# Mutating a minibinder against an archaeal ASCH domain-containing protein

The site on this ASCH domain-containing protein from Candidatus Pacearchaeota archaeon posed a mixed chemical problem: a binder had to cover greasy side chains, satisfy exposed backbone and accommodate nearby charges of both signs. All structures and binding outcomes here were computed, not measured.

Target: MSESILRFAKGYKESIERGEKKITIRKGIVKDIFPYSLQRTNLGFLLKIKSVLYTTFGRVPISDYKDDGFKTHIELMQKMGEFYTDVVLEDMCTVIRFEKGG

Starting minibinder: LKLNVSAEELEEMRNIALKRKGAKKDDASLIYLPFEKKGGKSIDIFLIMLEGEPPVVLKFVLENGKVKLVKEKKISREEAKKLIEKLAKELEKQ

Structure prediction before any mutation:
Amino acid sequence: MSESILRFAKGYKESIERGEKKITIRKGIVKDIFPYSLQRTNLGFLLKIKSVLYTTFGRVPISDYKDDGFKTHIELMQKMGEFYTDVVLEDMCTVIRFEKGG
Amino acid sequence: LKLNVSAEELEEMRNIALKRKGAKKDDASLIYLPFEKKGGKSIDIFLIMLEGEPPVVLKFVLENGKVKLVKEKKISREEAKKLIEKLAKELEKQ
Repeated sequence: MSESILRFAKGYKESIERGEKKITIRKGIVKDIFPYSLQRTNLGFLLKIKSVLYTTFGRVPISDYKDDGFKTHIELMQKMGEFYTDVVLEDMCTVIRFEKGG
Repeated sequence: LKLNVSAEELEEMRNIALKRKGAKKDDASLIYLPFEKKGGKSIDIFLIMLEGEPPVVLKFVLENGKVKLVKEKKISREEAKKLIEKLAKELEKQ
């Protein structure tokens, strides 16, 4: 089990519990998140990690950002700009797929 | 380490890996392990973990815009963890 906490905005709690939100895309290289591990969150439950993909924002597979509710890389980057200063397509990111684990 | 594949090529490699293992994205733990481009080829690796099975490394060659699976190797869970840790550390330096 990872000692780090994967943080979500509190508004995502219900969608994660319902299995509607099952992917998150984070700027940088998120370390210590491993396949089939249980991941602590700020939402009061654990996540079971299904996949970890290291790439750049511009190379996030189409089905991944569409599964996170974005129609295009441009829409993804607009959302990322709300969380990260000066984010660009060439920035490294970590695509994490998960389900509620406990 | 360089990420020399497009989003479309990366998805194609993942789809080939999933099909080979009879799995869907939500049923498999997958890590993309990028390699350098050599002589017009990208050499790329997926680590695949399915519940109850040994981790598997699949090696791809991207040549002239075509993705080809060229090697498959089972590894231990300990080897897989070390590989992921090494990759994350190397990519952080970029």

Each candidate carried mutations in the 94-residue binder and was compared with the baseline, the best design up to that point.

## The first helix and first strand

Per the model, p.Leu10Ser/p.Glu11Pro probably lowered affinity sharply. In the binder's first helix, Leu10 had rested on target Leu53 and Pro61, while Glu11 hydrogen-bonded to target Ile62 and Ser63. Neither replacement kept a steady contact, and proline may also have strained the helix.

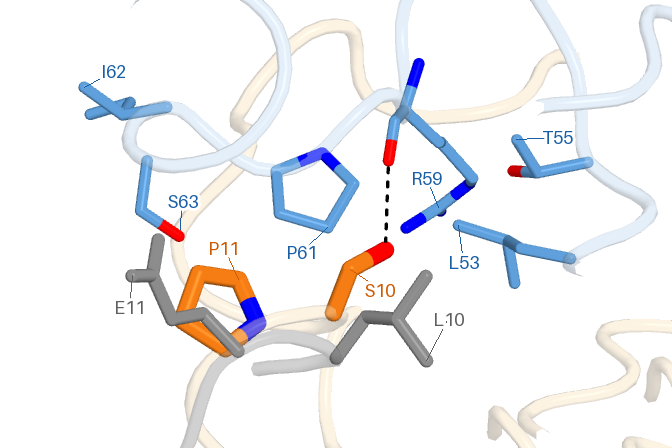
Close-up of p.Leu10Ser/p.Glu11Pro with target Leu53, Pro61, Ile62 and Ser63, showing old side chains in gray, new ones in orange and target residues in blue. In every panel, a dashed line is a polar contact in that particular model; the text goes by what most predictions agree on, which may be fewer bonds.

With p.Ser29Asp/p.Ile31Gln, in the first strand, predicted binding was diminished. Asp29 traded hydrogen bonds to the backbone of target Lys50 for one to Val52, and Gln31 gave up isoleucine's packing against target Pro35 and Val52. Binder Leu30 lost its backbone pairing, suggesting a loosened strand.

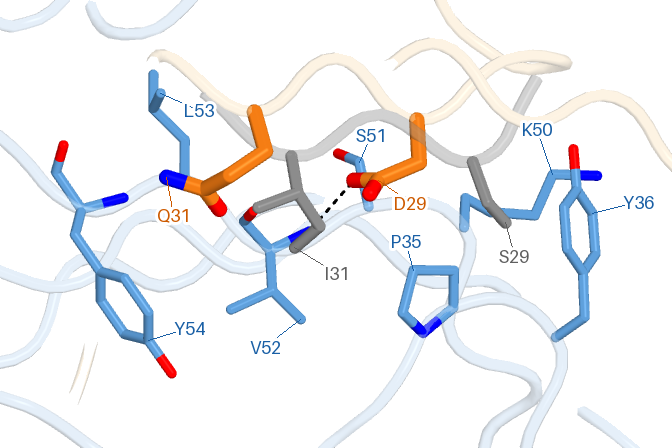
The p.Ser29Asp/p.Ile31Gln side chains with target Pro35, Lys50 and Val52.

## The second helix, N-terminal loop and first strand

The p.Glu85His/p.Leu91Phe variant's modelled interaction lost strength against the baseline. In the second helix, His85 removed a repulsion with target Asp32 but left target Phe34. Phe91 retained target Ile29 and Met92 yet lost Tyr54, perhaps fitting less well than the flexible leucine.

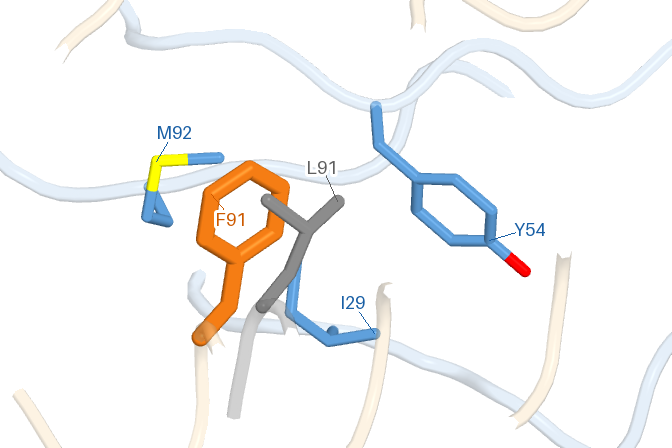
Close-up of p.Leu91Phe with target Ile29, Tyr54 and Met92.

Predicted affinity following p.Leu3Trp/p.Tyr32Leu turned out higher. In the N-terminal loop, Trp3 kept leucine's contacts with target Thr55, Arg59 and Met92 and added Thr56, while Leu32 relinquished target Leu53. The broad indole plausibly covered more surface, although neither mutation was isolated. This candidate became the baseline.

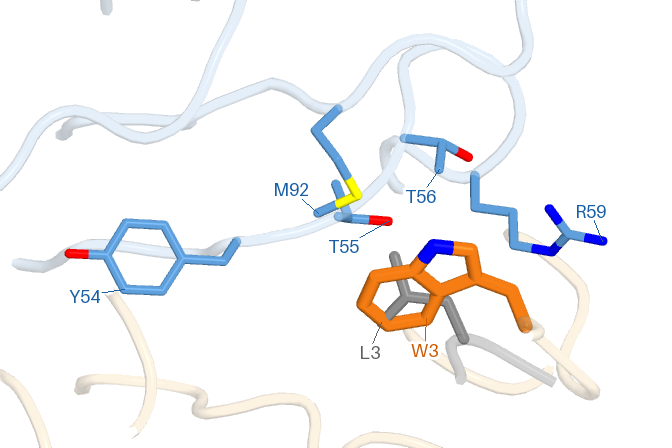
Close-up of p.Leu3Trp with target Thr55, Thr56, Arg59 and Met92.

Compared with that baseline, p.Ser29Asp/p.Leu30Phe produced roughly equivalent computed binding. Both positions had only grazed the target; now Asp29 met target Tyr36, and Phe30 met target Ser51 and paired with the Val52 backbone. Losing the salt bridge from binder Glu51 to target Lys48 may have offset this. The pair was not retained.

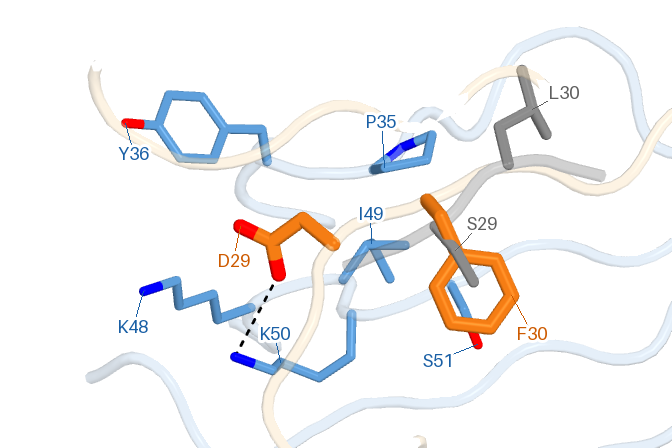
The p.Ser29Asp/p.Leu30Phe side chains with target Tyr36 and Ser51, with the old binder laid onto the new pose.

## The helices and connecting loops

The model indicated that p.Ala7Phe/p.Ala28Ile probably lowered affinity greatly. Ala7 had sat against target Arg59, whereas Phe7 merely brushed target Ser63; loop position 28 remained marginal. Binder Glu11 lost its hold on target Pro61 and Ile62, suggesting that added bulk displaced the first helix.

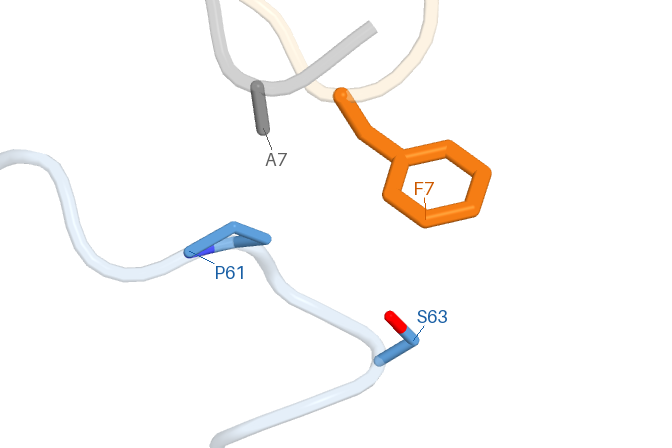
Close-up of p.Ala7Phe with target Pro61 and Ser63, with the old binder laid onto the new pose.

Under p.Lys81Arg/p.Glu85Ala, predicted binding was essentially unaffected, and the baseline stood. Arg81 leaned on target Phe34 as lysine had. Ala85 shed both the repulsion with target Asp32 and most contact with Phe34, effects that may have cancelled.

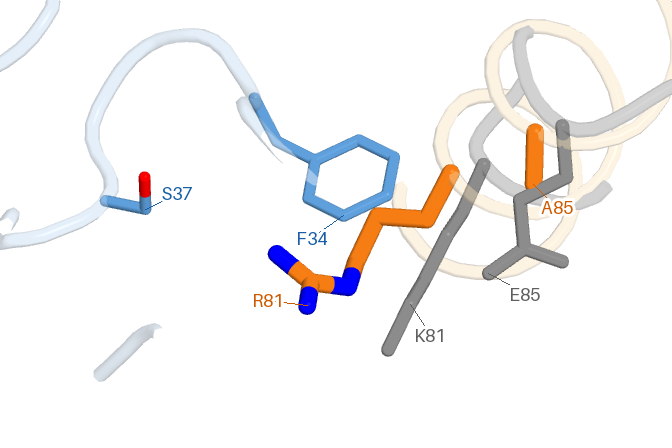
The p.Lys81Arg/p.Glu85Ala side chains with target Phe34 and Ser37.

The interaction computed for p.Leu10Tyr/p.Asp27Met was weaker than the baseline's. Tyr10 still touched target Leu53 and Pro61, and Met27 kept a backbone hydrogen bond to target Tyr36. The likelier cost lay next door, where binder Asp26 lost its salt bridges to target Lys22 and Arg97.

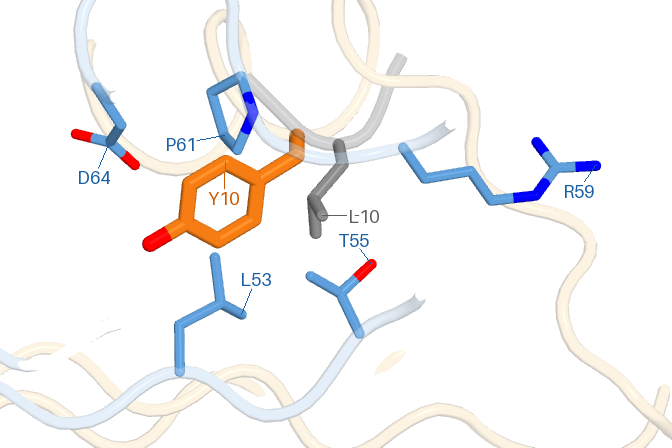
Close-up of p.Leu10Tyr with target Leu53 and Pro61.

Following p.Val5Trp/p.Lys25Trp, modelled affinity fell. Position 5 kept its backbone hydrogen bond to target Arg59. Trp25 lay against target Arg97 without lysine's repulsion, but forfeited a hydrogen bond to target Ser63 and a salt bridge to Asp67, which an uncharged ring cannot form.

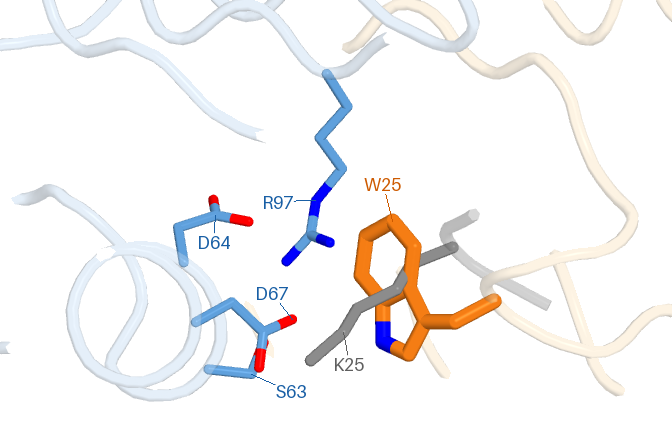
Close-up of p.Lys25Trp with target Ser63, Asp67 and Arg97.

Relative to the baseline, p.Ala7Glu/p.Glu51Gln produced much looser predicted binding. Glu7 added contact with target Ile62 and a hydrogen bond to His73, while neutral Gln51, in a loop, stayed on target Tyr36 but lost the Lys48 salt bridge. These contacts did not readily explain so large a decline.

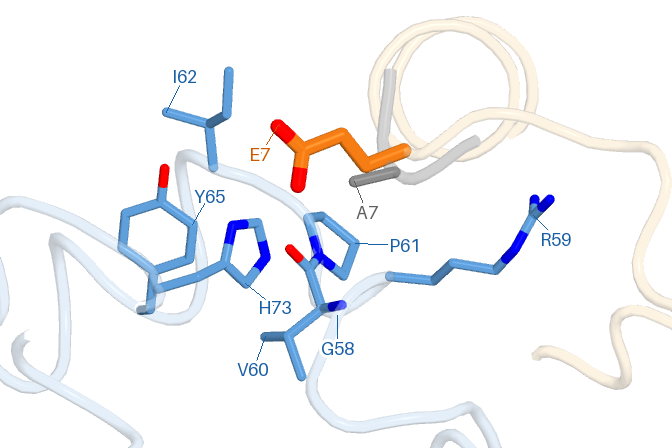
Close-up of p.Ala7Glu with target Arg59, Ile62 and His73.

## The first strand and the target segment from Ser51 to Tyr54

Per the model, p.Leu30Phe/p.Ile31Gln probably boosted affinity. Phe30 remained peripheral, but Gln31 packed against target Tyr54 and hydrogen-bonded to its backbone, which isoleucine's side chain could not do. Binder Ser29 also bonded to the target Val52 backbone. Both mutations had appeared earlier without a gain, so context seemed to matter. This pair was carried forward.

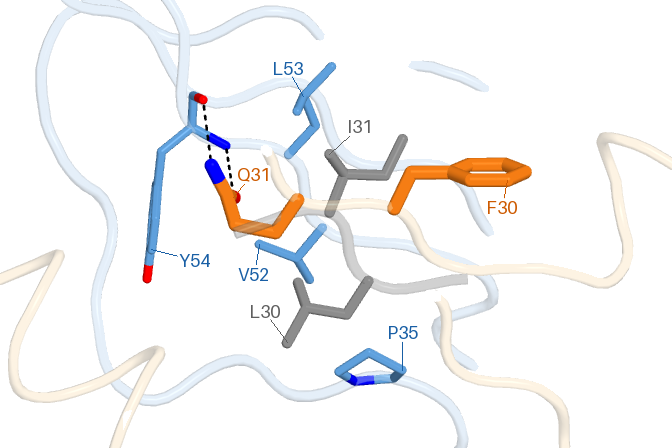
The p.Leu30Phe/p.Ile31Gln side chains with target Val52, Leu53 and Tyr54.

With p.Phe30Pro/p.Ala88Leu, computed binding was severely diminished. Pro30 made little contact, and the hydrogen bonds from binder Ser29 and Gln31 disappeared, consistent with proline distorting the strand. In the second helix, Leu88 kept target Tyr54 but lost Lys31.

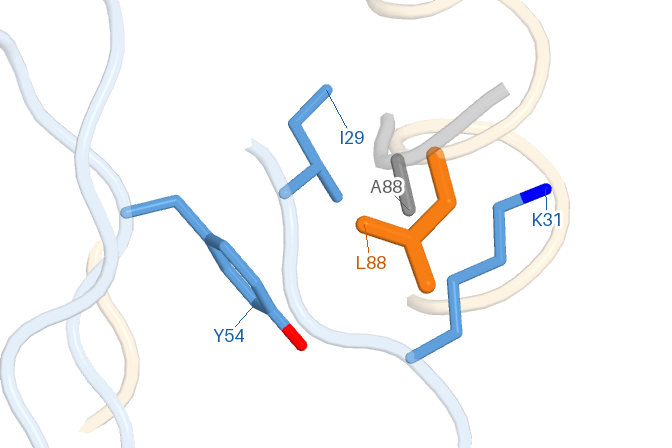
Close-up of p.Ala88Leu with target Ile29, Lys31 and Tyr54.

The p.Ala7Glu/p.Ser29Phe variant lost considerable predicted strength. Phe29 added packing against target Val52 but lost serine's hydrogen bond there. Glu7 reached target Ile62 and His73, while binder Glu11 lost its bond to Ile62. Every enlargement of Ala7 had accompanied a steep decline, suggesting limited room, though none was tested alone.

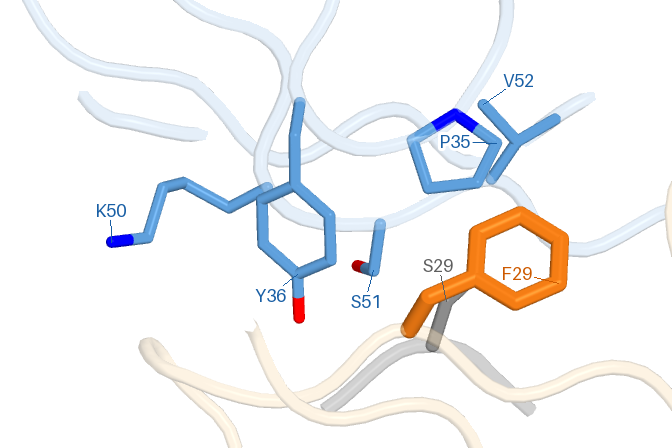
Close-up of p.Ser29Phe with target Pro35, Ser51 and Val52.

Modelled affinity after the reversions p.Trp3Leu/p.Gln31Ile turned out far lower. Leu3 lacked tryptophan's contact with target Met92 and its backbone bond to Arg59, and Ile31 exchanged the hydrogen bond to target Tyr54 for packing against Val52. The result supported Trp3 and Gln31 jointly without separating their contributions.

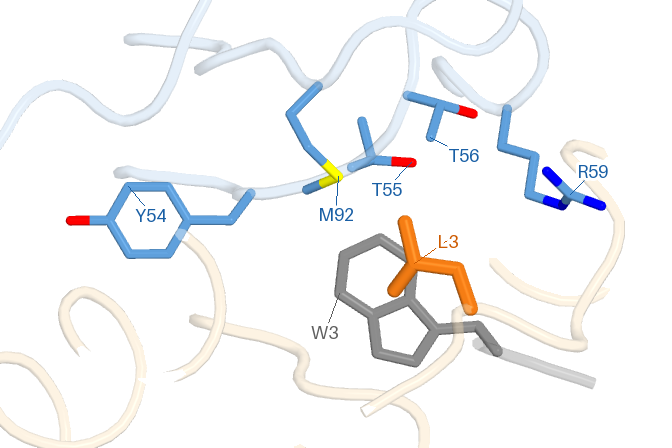
Close-up of p.Trp3Leu with target Thr55, Thr56, Arg59 and Met92.

Against the baseline, p.Ser29Asp/p.Asp44Glu produced tighter predicted binding and was adopted. Asp29 preserved serine's contacts with target Pro35 and Ser51 and its hydrogen bond to Val52. Position 44, in the third strand, had no steady contact before or after. The contacts therefore left the gain unexplained.

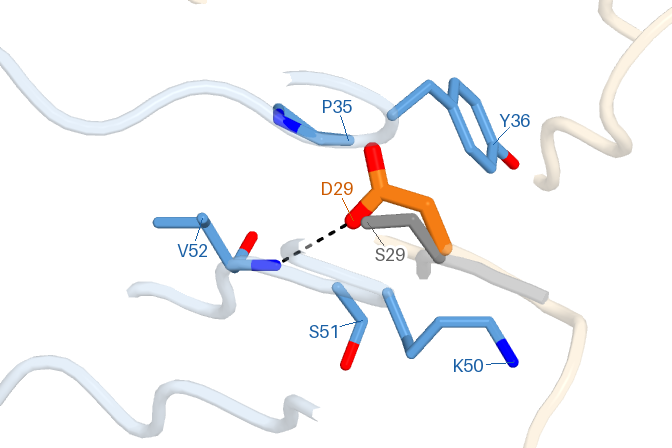
Close-up of p.Ser29Asp with target Pro35, Ser51 and Val52.

## Contacts around target Ser63 and Tyr54

In the model, p.Glu11Leu/p.Glu51Asp probably reduced affinity steeply. Leu11 could not reproduce glutamate's hydrogen bonds to target Ile62 and Ser63, and the shorter Asp51 left target Tyr36 and Lys48 for a salt bridge with Lys50. The binder shifted, losing contacts along its first helix, as might follow from removing a polar anchor.

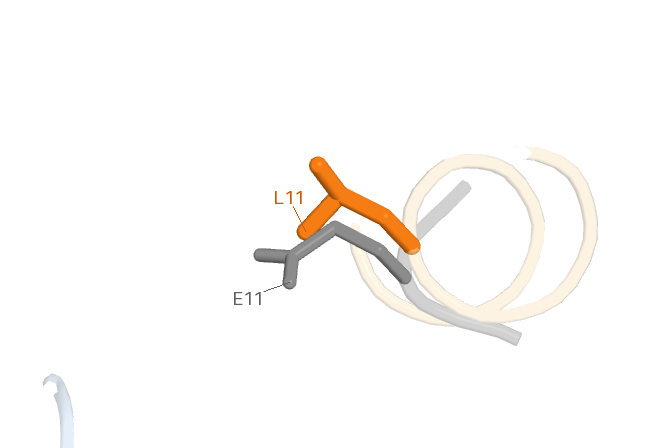
Close-up of p.Glu11Leu, with the old binder laid onto the new pose and no target residue near enough to be drawn.

With p.Val5Ala/p.Leu91Glu, predicted binding was greatly diminished. Ala5 preserved the backbone bond to target Arg59. Glu91, like Phe91 earlier, lost target Tyr54, and it placed a charge beside the nonpolar target Ile29 and Met92, where shedding water would probably be costly.

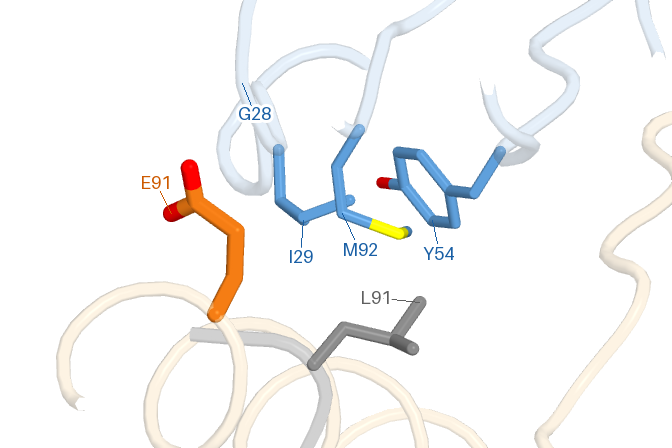
Close-up of p.Leu91Glu with target Gly28, Ile29, Tyr54 and Met92.

## What the target favored

The best design carried p.Leu3Trp/p.Ser29Asp/p.Leu30Phe/p.Ile31Gln/p.Tyr32Leu/p.Asp44Glu. It was predicted to bind far better than the start, through a confidently modelled interface.

Final minibinder: LKWNVSAEELEEMRNIALKRKGAKKDDADFQLLPFEKKGGKSIEIFLIMLEGEPPVVLKFVLENGKVKLVKEKKISREEAKKLIEKLAKELEKQ

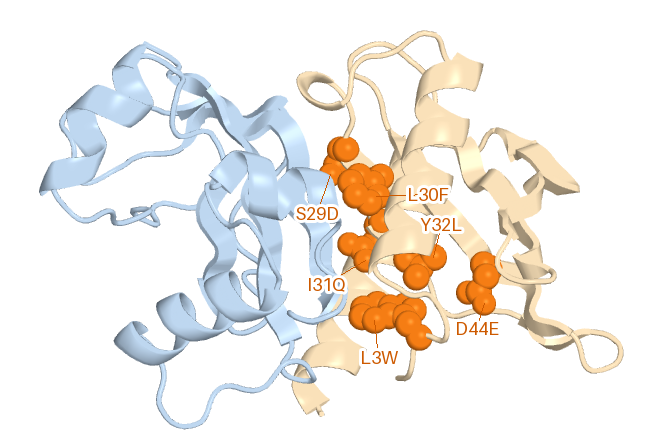
The whole final complex, with the target in pale blue, the binder in pale orange and side chains differing from the start as orange spheres.

Because mutations came in pairs, single-position preferences remained inferences. The predictions favored a broad aromatic at binder position 3, over target Thr55, Thr56, Arg59 and Met92, and leucine at 91, against target Ile29, Tyr54 and Met92. In the first helix, they favored a small Ala7, a nonpolar Leu10 on target Pro61, and Glu11 to accept hydrogen bonds at target Ile62 and Ser63.

Along the first strand, they favored polar side chains at 29 and 31, bonding to the backbone of target Val52 and Tyr54 and flanking Phe30, although these residues helped only in certain combinations. The favored loops kept complementary charges: binder Lys25 for target Asp67, Asp26 for target Lys22 and Arg97, and Glu51 for target Lys48.

The predictions argued against proline in the contacting helix or strand, bulk at binder positions 7 and 88, charge at 91, and hydrophobic replacements for the hydrogen-bonding residues at 11, 25 and 29.